The target is the bacterial addiction module antitoxin RelB: MEKIVSNIEYLESVVEGDLPGISHTEQINIRNAIEKKLQTNPIEFGKPLQYSLKGCRRLRVGKYRVIYKIEGKTVLVIKIGHRDDVYE

The starting binder is a nanobody (VHH): QLQLVESGGGLVQAGGSLRLSCTASGRAATMGWFRQGPGKEREFVARIGWRRGRTVYADSVKGRFTISRDNAKNTLYLQMNSLKSEDTAVYYCAAALRYGLWFPPKYASWGKGTRVTVSS

Computed backbone of the complex, before any changes:
């Protein structure tokens, strides 16, 4: 299947806020999932969100969630967090 | 699409100091200074983040230059001490709202630059 995403981007709050609170091992797992799933098919692998997060999608990576938007051929990661906290 | 305006450039003797300023039309997540000397490629000087104010410096300016920002005024500063002739360049302010896959800032907004000349 041809790649439909040419770029993965992150908000500063993710890089400087969300990721430092997550263990190195889990950061590797999350990064690998983003590269393998969202870079190839961000529509299939992620679920659309509603209400305050309308227009966003989420990818599950173990107990973590990756919240993102699709902007043309760019996937913008806007939040990463534990499943119990990320939707707040 | 932020507008960035640099100021504070000028002529200074080697060993002297200058303070550059950059005013932004809005909030930026990461702001930085770049410079381009005569006949050279543009090079990174320093950057500072928003959330934690984390700074990164080029090796050539560590210990001599200090980057800071005033978030209430949307203003970025570069204090340049112990200036050398090789610091002569046009200095550019740059701003990024996003990071790439390997987490480098993606600088999408640039100022027109301010000239700094260091004479011996």
């Amino acid at each position: 299947m041809e790649k439909i995403v040419s770029n993965i981007e992150y908000l500063e709050s993710v890089v400087e806020g969300d990721l430092p609170g997550i263990s190195h091992t889990e950061q590797i797992n999350i990064r690998n999932a983003i590269e393998k799933k969202l870079q190839t098919n961000p529509i299939e692998f992620g679920k659309p969100l509603q209400y305050s997060l309308k227009g966003c999608r989420r990818l599950r990576v173990g107990k973590y969630r990756v919240i993102y938007k699709i902007e043309g051929k760019t996937v913008l990661v806007i939040k990463i967090g534990h499943r119990d906290d990320v939707y707040e | 699409q932020l507008q960035l305006v640099e100021s504070g450039g000028g002529l200074v003797q080697a060993g002297g100091s200058l303070r550059l300023s950059c005013t932004a039309s809005g909030r930026a997540a990461t702001m930085g200074w770049f410079r381009q000397g005569p006949g050279k490629e543009r090079e990174f000087v320093a950057r500072i983040g928003w959330r934690r104010g984390r700074t990164v410096y080029a090796d050539s300016v560590k210990g001599r230059f200090t980057i800071s920002r005033d978030n209430a005024k949307n203003t970025l500063y570069l204090q340049m001490n112990s200036l050398k002739s090789e610091d002569t360049a046009v200095y550019y302010c740059a701003a990024a709202l996003r990071y790439g896959l390997w987490f480098p800032p993606k600088y999408a907004s640039w100022g027109k630059g301010t000239r700094v000349t260091v004479s011996s």

The site on RelB runs from a strand (Ile8 to Leu11) into a helical stretch (Glu12 to Gly21), with Arg31, Glu35, Glu71 and Leu76 nearby. It is largely acidic, but Tyr10, Val15 and Leu19 form a hydrophobic patch. Numbering is sequential along each chain and follows no antibody scheme.

All structures and binding effects here are computed, not measured. Each design mutates the best binder so far, called the reference, which is initially the starting nanobody.

## Design 1: position 103

The first mutation is phenylalanine 103 to leucine, replacing a ring that rests on target Tyr10, Val15 and Leu19. Predicted affinity is much lower, and the reference stands. No reliable bound structure emerges. Leucine probably covers the patch less fully than a flat ring.

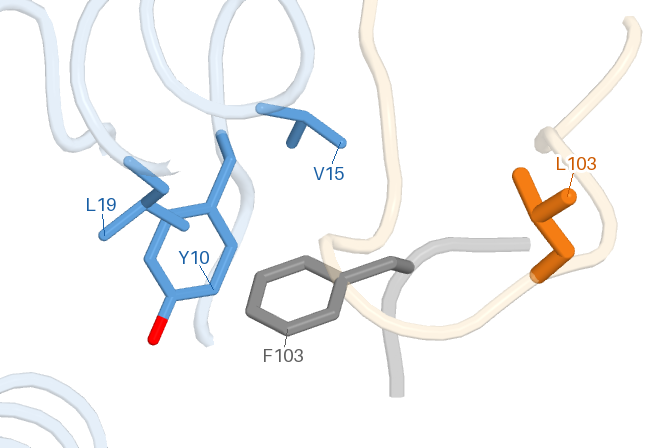
Phenylalanine 103 to leucine, overlaid on the reference pose, with the old side chain gray, the new one orange, and target Tyr10, Val15 and Leu19 blue. These views use one predicted model apiece and draw its polar contacts as dashes; only those that persist from model to model count as bonds in the text.

## Design 2: position 51

Arginine 51 to serine replaces a residue that binds target Glu12 through a salt bridge and a backbone hydrogen bond, and touches Ser13 and Glu16. This is predicted to improve binding greatly, and the design becomes the reference.

Ser51 keeps the backbone bond and Glu16 contact, exchanging the salt bridge for a hydrogen bond. Binder Trp50 gains a backbone bond to target Glu12, while binder Arg52 now lies against Glu16 and bonds to the Gly17 backbone. The smaller side chain may let the whole loop settle closer.

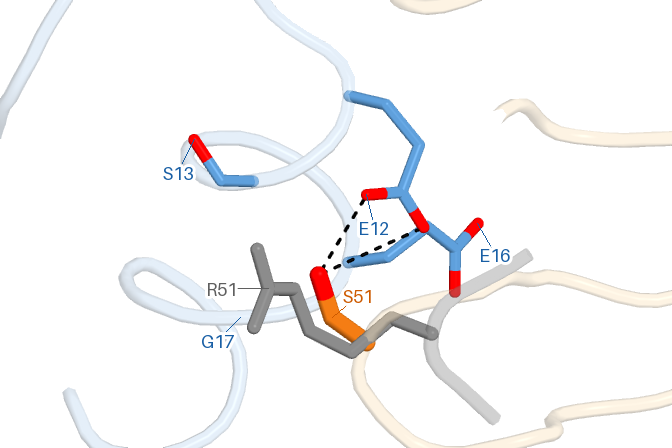
Arginine 51 to serine, beside target Glu12, Ser13, Glu16 and Gly17.

## Design 3: positions 50 and 99

This design combines tryptophan 50 to asparagine with tyrosine 99 to isoleucine. The Trp50 backbone bonds to target Glu12. Tyr99 pairs backbones with target Tyr10, touches Glu12 and Val15, and hydrogen-bonds to Glu16. Predicted affinity is far lower, so neither mutation is kept. The complex cannot be modelled confidently. Losing the tyrosine's ring and hydroxyl is a plausible cause, but the two effects cannot be separated.

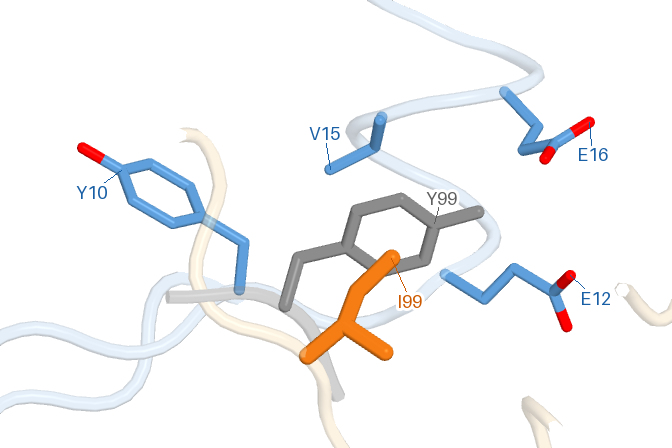
Tyrosine 99 to isoleucine, with target Tyr10, Glu12, Val15 and Glu16.

## Design 4: positions 50 and 103

Tryptophan 50 to tyrosine accompanies phenylalanine 103 to tyrosine. Trp50 makes its backbone bond to target Glu12, and Phe103 touches the hydrophobic patch and target Arg31. Predicted affinity is higher, and both mutations carry forward. Tyr50 keeps the bond, while Tyr103 covers the patch but leaves Arg31. These contacts do not explain the gain.

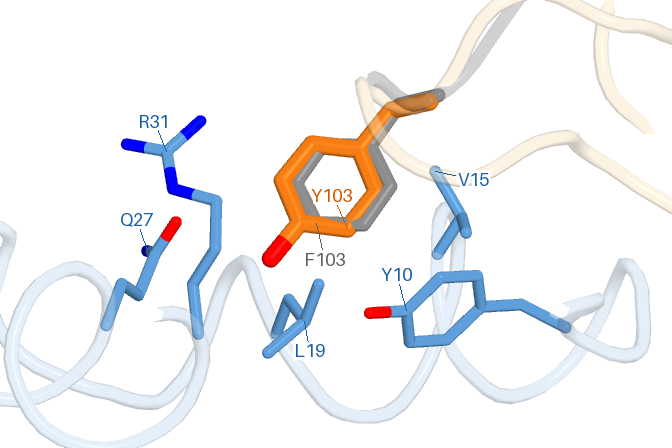
Phenylalanine 103 to tyrosine, near target Tyr10, Val15, Leu19 and Arg31.

## Design 5: positions 50 and 98

The mutations are tyrosine 50 to proline, at the backbone bond to target Glu12, and arginine 98 to asparagine. Arg98 forms salt bridges with target Glu9 and Glu71 and touches Leu76. The pair is predicted to impair binding severely and is dropped. No dependable pose results. Either could be responsible, since proline lacks a backbone amide hydrogen and asparagine lacks arginine's charge and reach.

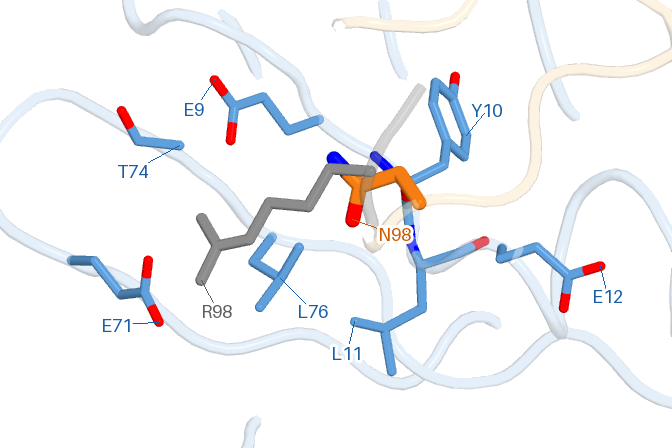
Arginine 98 to asparagine, overlaid on the reference pose near target Glu9, Glu71 and Leu76.

## Design 6: position 52

Arginine 52 to serine shortens a side chain that bonds to the backbone of target Glu16 and Gly17 and lies against Pro20. With predicted affinity much lower, arginine stays. Ser52 touches and hydrogen-bonds to Glu16 alone, suggesting that reaching farther along the helical stretch matters.

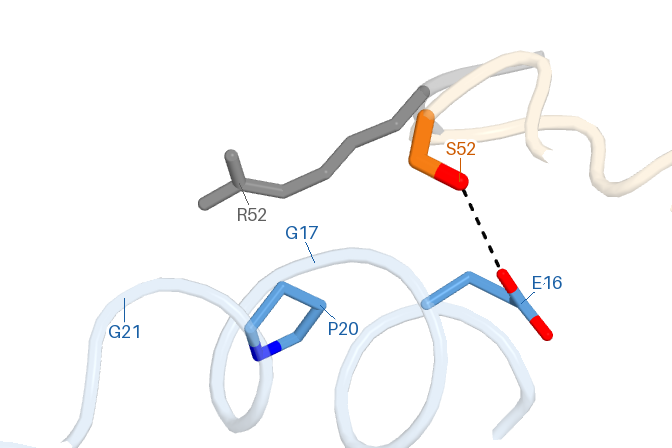
Arginine 52 to serine, beside target Glu16, Gly17, Pro20 and Gly21.

## Design 7: positions 52 and 101

Arginine 52 to tyrosine alters the same contact, while leucine 101 to methionine changes a residue touching target Ile8 and Glu35. Predicted affinity is far lower, and the reference holds. Met101 keeps both neighbours, but Tyr52 loses the hydrogen bonds and the Pro20 contact. Binder Leu97 also loses its backbone bond to target Glu12. Position 52 seems the likelier cause, although it is not isolated.

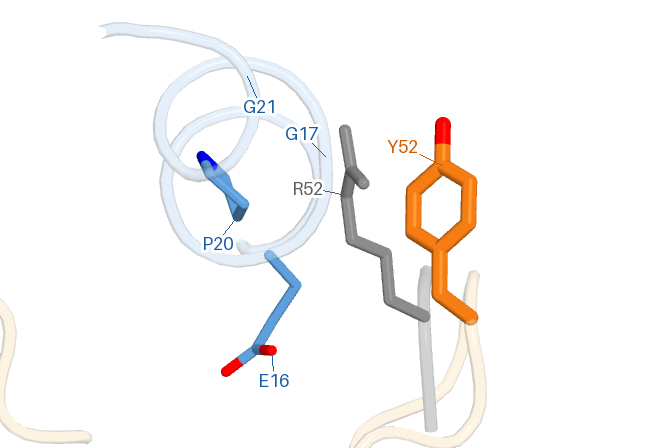
Arginine 52 to tyrosine, with target Glu16, Gly17, Pro20 and Gly21.

## Design 8: position 49

Glycine 49 to arginine adds a long, positive side chain where the binder only grazes target Glu12. The mutation is predicted to impair binding strongly and is discarded. The binder's placement becomes uncertain. Despite the complementary charge, there may be no room for arginine.

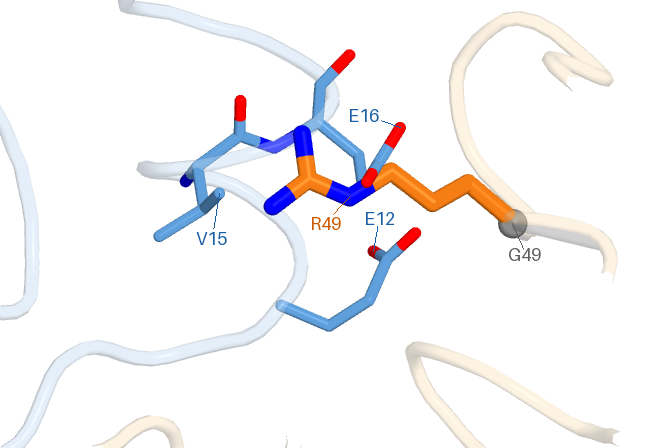
Glycine 49 to arginine, overlaid on the reference pose near target Glu12, Val15 and Glu16.

## Design 9: positions 52 and 102

Arginine 52 to isoleucine is paired with tryptophan 102 to tyrosine. Arg52 spans target Glu16, Gly17 and Pro20, and Trp102 rests on target Arg31 and Glu35. Predicted affinity is essentially unchanged, so the reference remains. Ile52 touches only Pro20, while Tyr102 keeps both neighbours and adds a hydrogen bond to Glu35. The Pro20 contact may suffice, or the new bond may offset a loss.

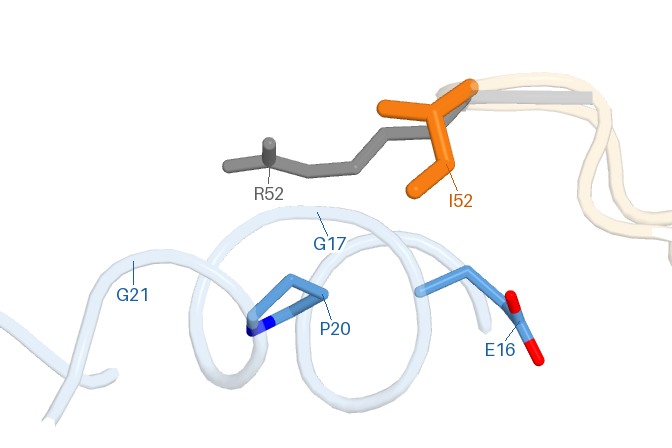
Arginine 52 to isoleucine, near target Glu16, Gly17, Pro20 and Gly21.

## Design 10: positions 101 and 102

This design introduces leucine 101 to lysine and tryptophan 102 to glycine. Both old residues touch target Glu35, with Leu101 also on Ile8 and Trp102 on Arg31. Together the mutations are predicted to improve binding, giving a new reference.

Lys101 pairs backbones with target Ile8 and lies against Glu35, while Gly102 makes almost no contact. Glycine's flexibility may ease the pairing, and lysine's charge may suit the acidic surface, but neither can be credited alone.

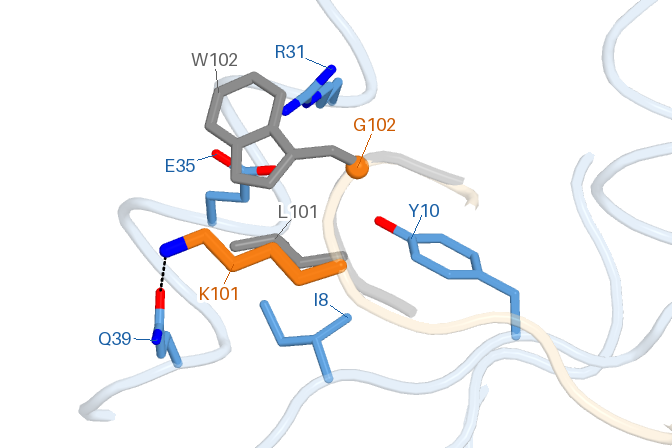
Leucine 101 to lysine and tryptophan 102 to glycine, with target Ile8, Arg31 and Glu35.

## Design 11: positions 51 and 102

Serine 51 to asparagine changes a hydrogen-bonding partner of target Glu12, and glycine 102 to aspartate a residue that skims target Arg31 and Glu35. Predicted affinity is much lower, and both are dropped. Asn51 loses its bonds, and binder Arg52 loses hold of target Gly17. Asp102 forms a salt bridge with Arg31 but sits close to Glu35. Loop displacement and charge repulsion may both contribute.

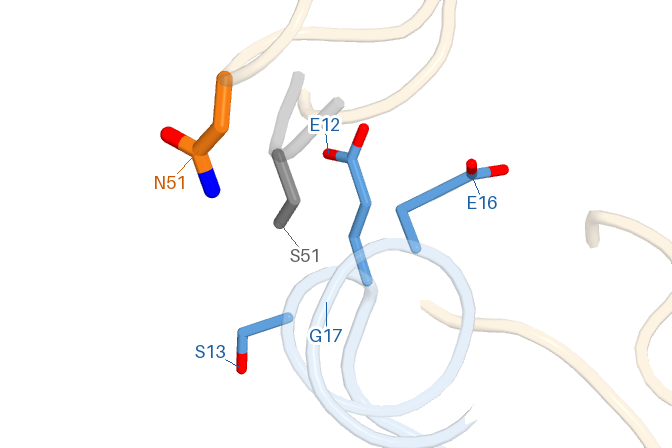
Serine 51 to asparagine, beside target Glu12, Ser13, Glu16 and Gly17.

## Design 12: positions 51 and 99

Serine 51 to methionine and tyrosine 99 to lysine replace residues that both contact target Glu12 and Glu16, with Tyr99 also meeting Tyr10 and Val15. The reference stays, as predicted affinity is far lower. No trustworthy complex is obtained. Added bulk at 51 or the missing ring at 99 could account for this.

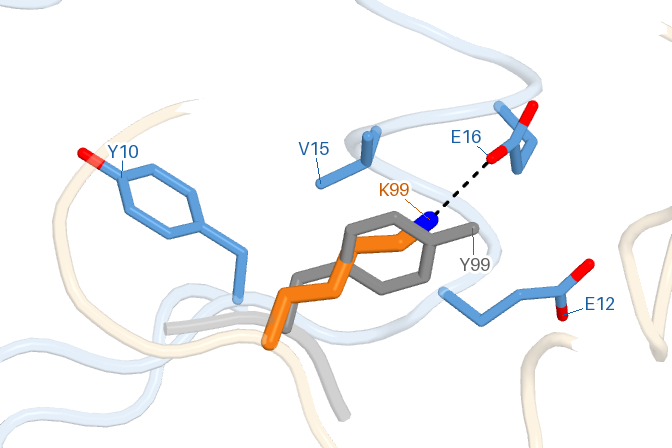
Tyrosine 99 to lysine, with target Tyr10, Glu12, Val15 and Glu16.

## Design 13: positions 98 and 100

Arginine 98 to leucine comes with glycine 100 to tryptophan. Arg98 bridges target Glu9 and Glu71, whereas Gly100 only brushes target Ile8 and Tyr10. The combination is predicted to impair binding greatly and is not kept. Its pose is unresolved. Leucine cannot form salt bridges, and tryptophan may crowd the target strand.

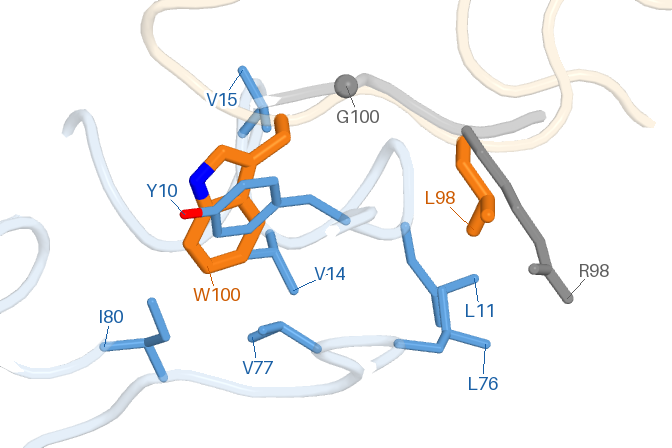
Arginine 98 to leucine and glycine 100 to tryptophan, overlaid on the reference pose near target Tyr10, Leu11 and Leu76.

## Design 14: position 103

Tyrosine 103 to threonine puts a short, branched residue in place of the ring on target Tyr10, Val15 and Leu19. Predicted affinity is much lower, so tyrosine stays. As with leucine, the binder cannot be placed reliably, which suggests that the patch needs an aromatic face.

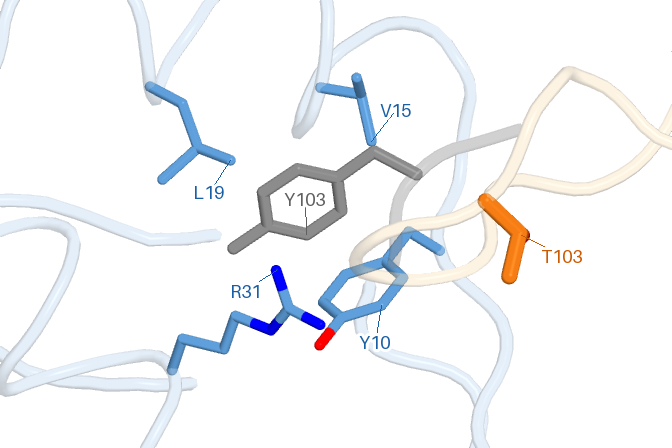
Tyrosine 103 to threonine, overlaid on the reference pose near target Tyr10, Val15 and Leu19.

## Design 15: positions 50 and 97

Tyrosine 50 to tryptophan and leucine 97 to serine alter residues whose backbones bond to target Glu12. Predicted affinity is about the same, and the reference is retained. Both bonds persist, and binder Ala29 gains contact with Glu12. These positions probably tolerate the mutations because they bind through the main chain.

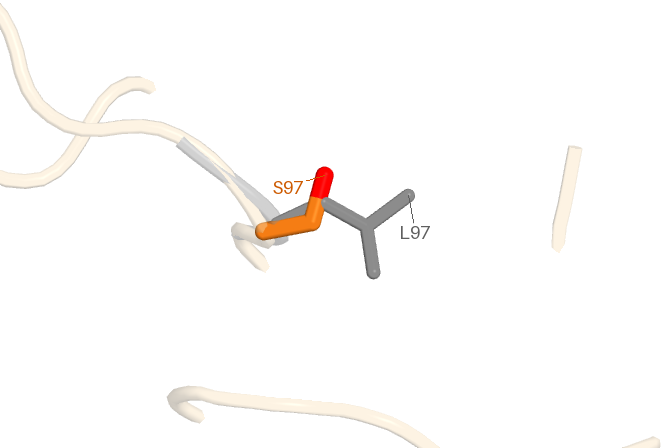
Leucine 97 to serine, with no target residue close enough to be drawn.

## Design 16: position 106

Lysine 106 to tyrosine replaces a salt-bridge partner of target Glu9. Predicted affinity is lower, and lysine is kept. Tyr106 finds no lasting contact, and binder Leu97 loses its backbone bond to target Glu12. The missing charge pair is the likely cause.

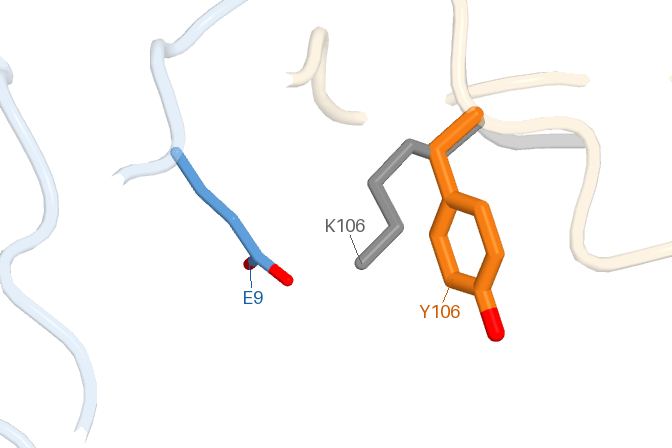
Lysine 106 to tyrosine, beside target Glu9.

## Design 17: positions 50 and 103

Tyrosine 50 to arginine, at the backbone bond to target Glu12, joins tyrosine 103 to valine, on the hydrophobic patch. The pair is predicted to impair binding severely and is set aside. No convincing pose is found. Loss of the ring at 103 fits the earlier results, although Arg50 may contribute.

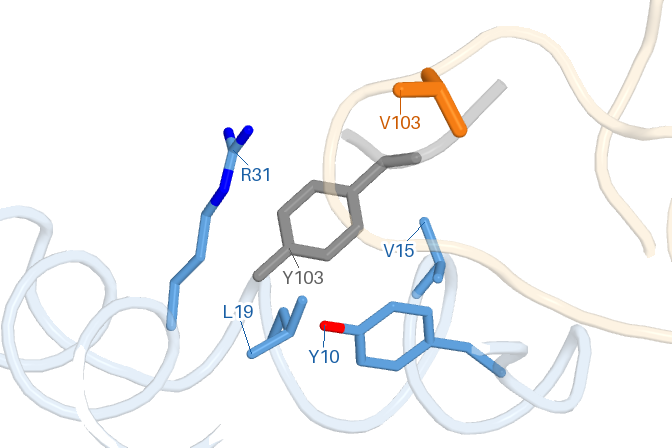
Tyrosine 103 to valine, overlaid on the reference pose near target Tyr10, Val15 and Leu19.

## The best design and what the site favors

Design 10 is the best overall, with much higher predicted affinity than the start. It differs by Tyr50, Ser51, Lys101, Gly102 and Tyr103.

Its sequence is: QLQLVESGGGLVQAGGSLRLSCTASGRAATMGWFRQGPGKEREFVARIGYSRGRTVYADSVKGRFTISRDNAKNTLYLQMNSLKSEDTAVYYCAAALRYGKGYPPKYASWGKGTRVTVSS

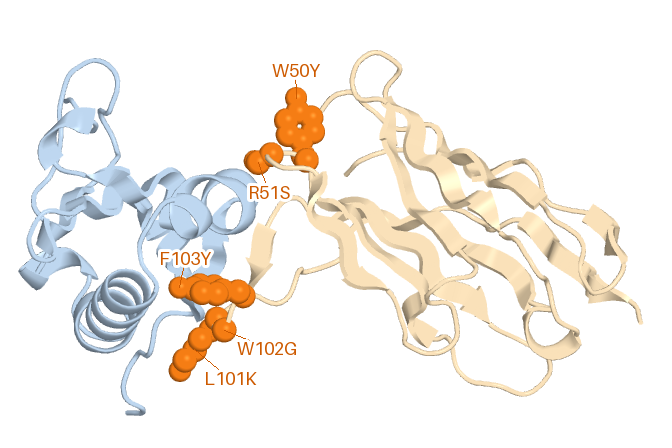
The final complex, with the target pale blue, the binder pale orange, and side chains that differ from the start as orange spheres.

The predictions favor an aromatic residue at binder position 103, covering target Tyr10, Val15 and Leu19. They also favor well-placed positive charges: binder Lys106 at target Glu9, and probably Arg98 at Glu9 and Glu71. Binder Tyr99 appears worth keeping too, although it and Arg98 are changed only alongside other residues. Binder Arg54 pairs with target Glu16 but is untested.

Backbone hydrogen bonds from binder positions 50, 51, 97, 99 and 101 hold target Ile8, Tyr10 and Glu12. This close fit appears to suit a small serine at 51 and a side chain at 52 that reaches target Pro20, while 102 needs no bulk beside Lys101. The predictions argue against non-aromatic residues at 103, arginine at 49 and serine at 52. Less certainly, they disfavor proline at 50, bulk at 100 and an acidic residue near target Glu35.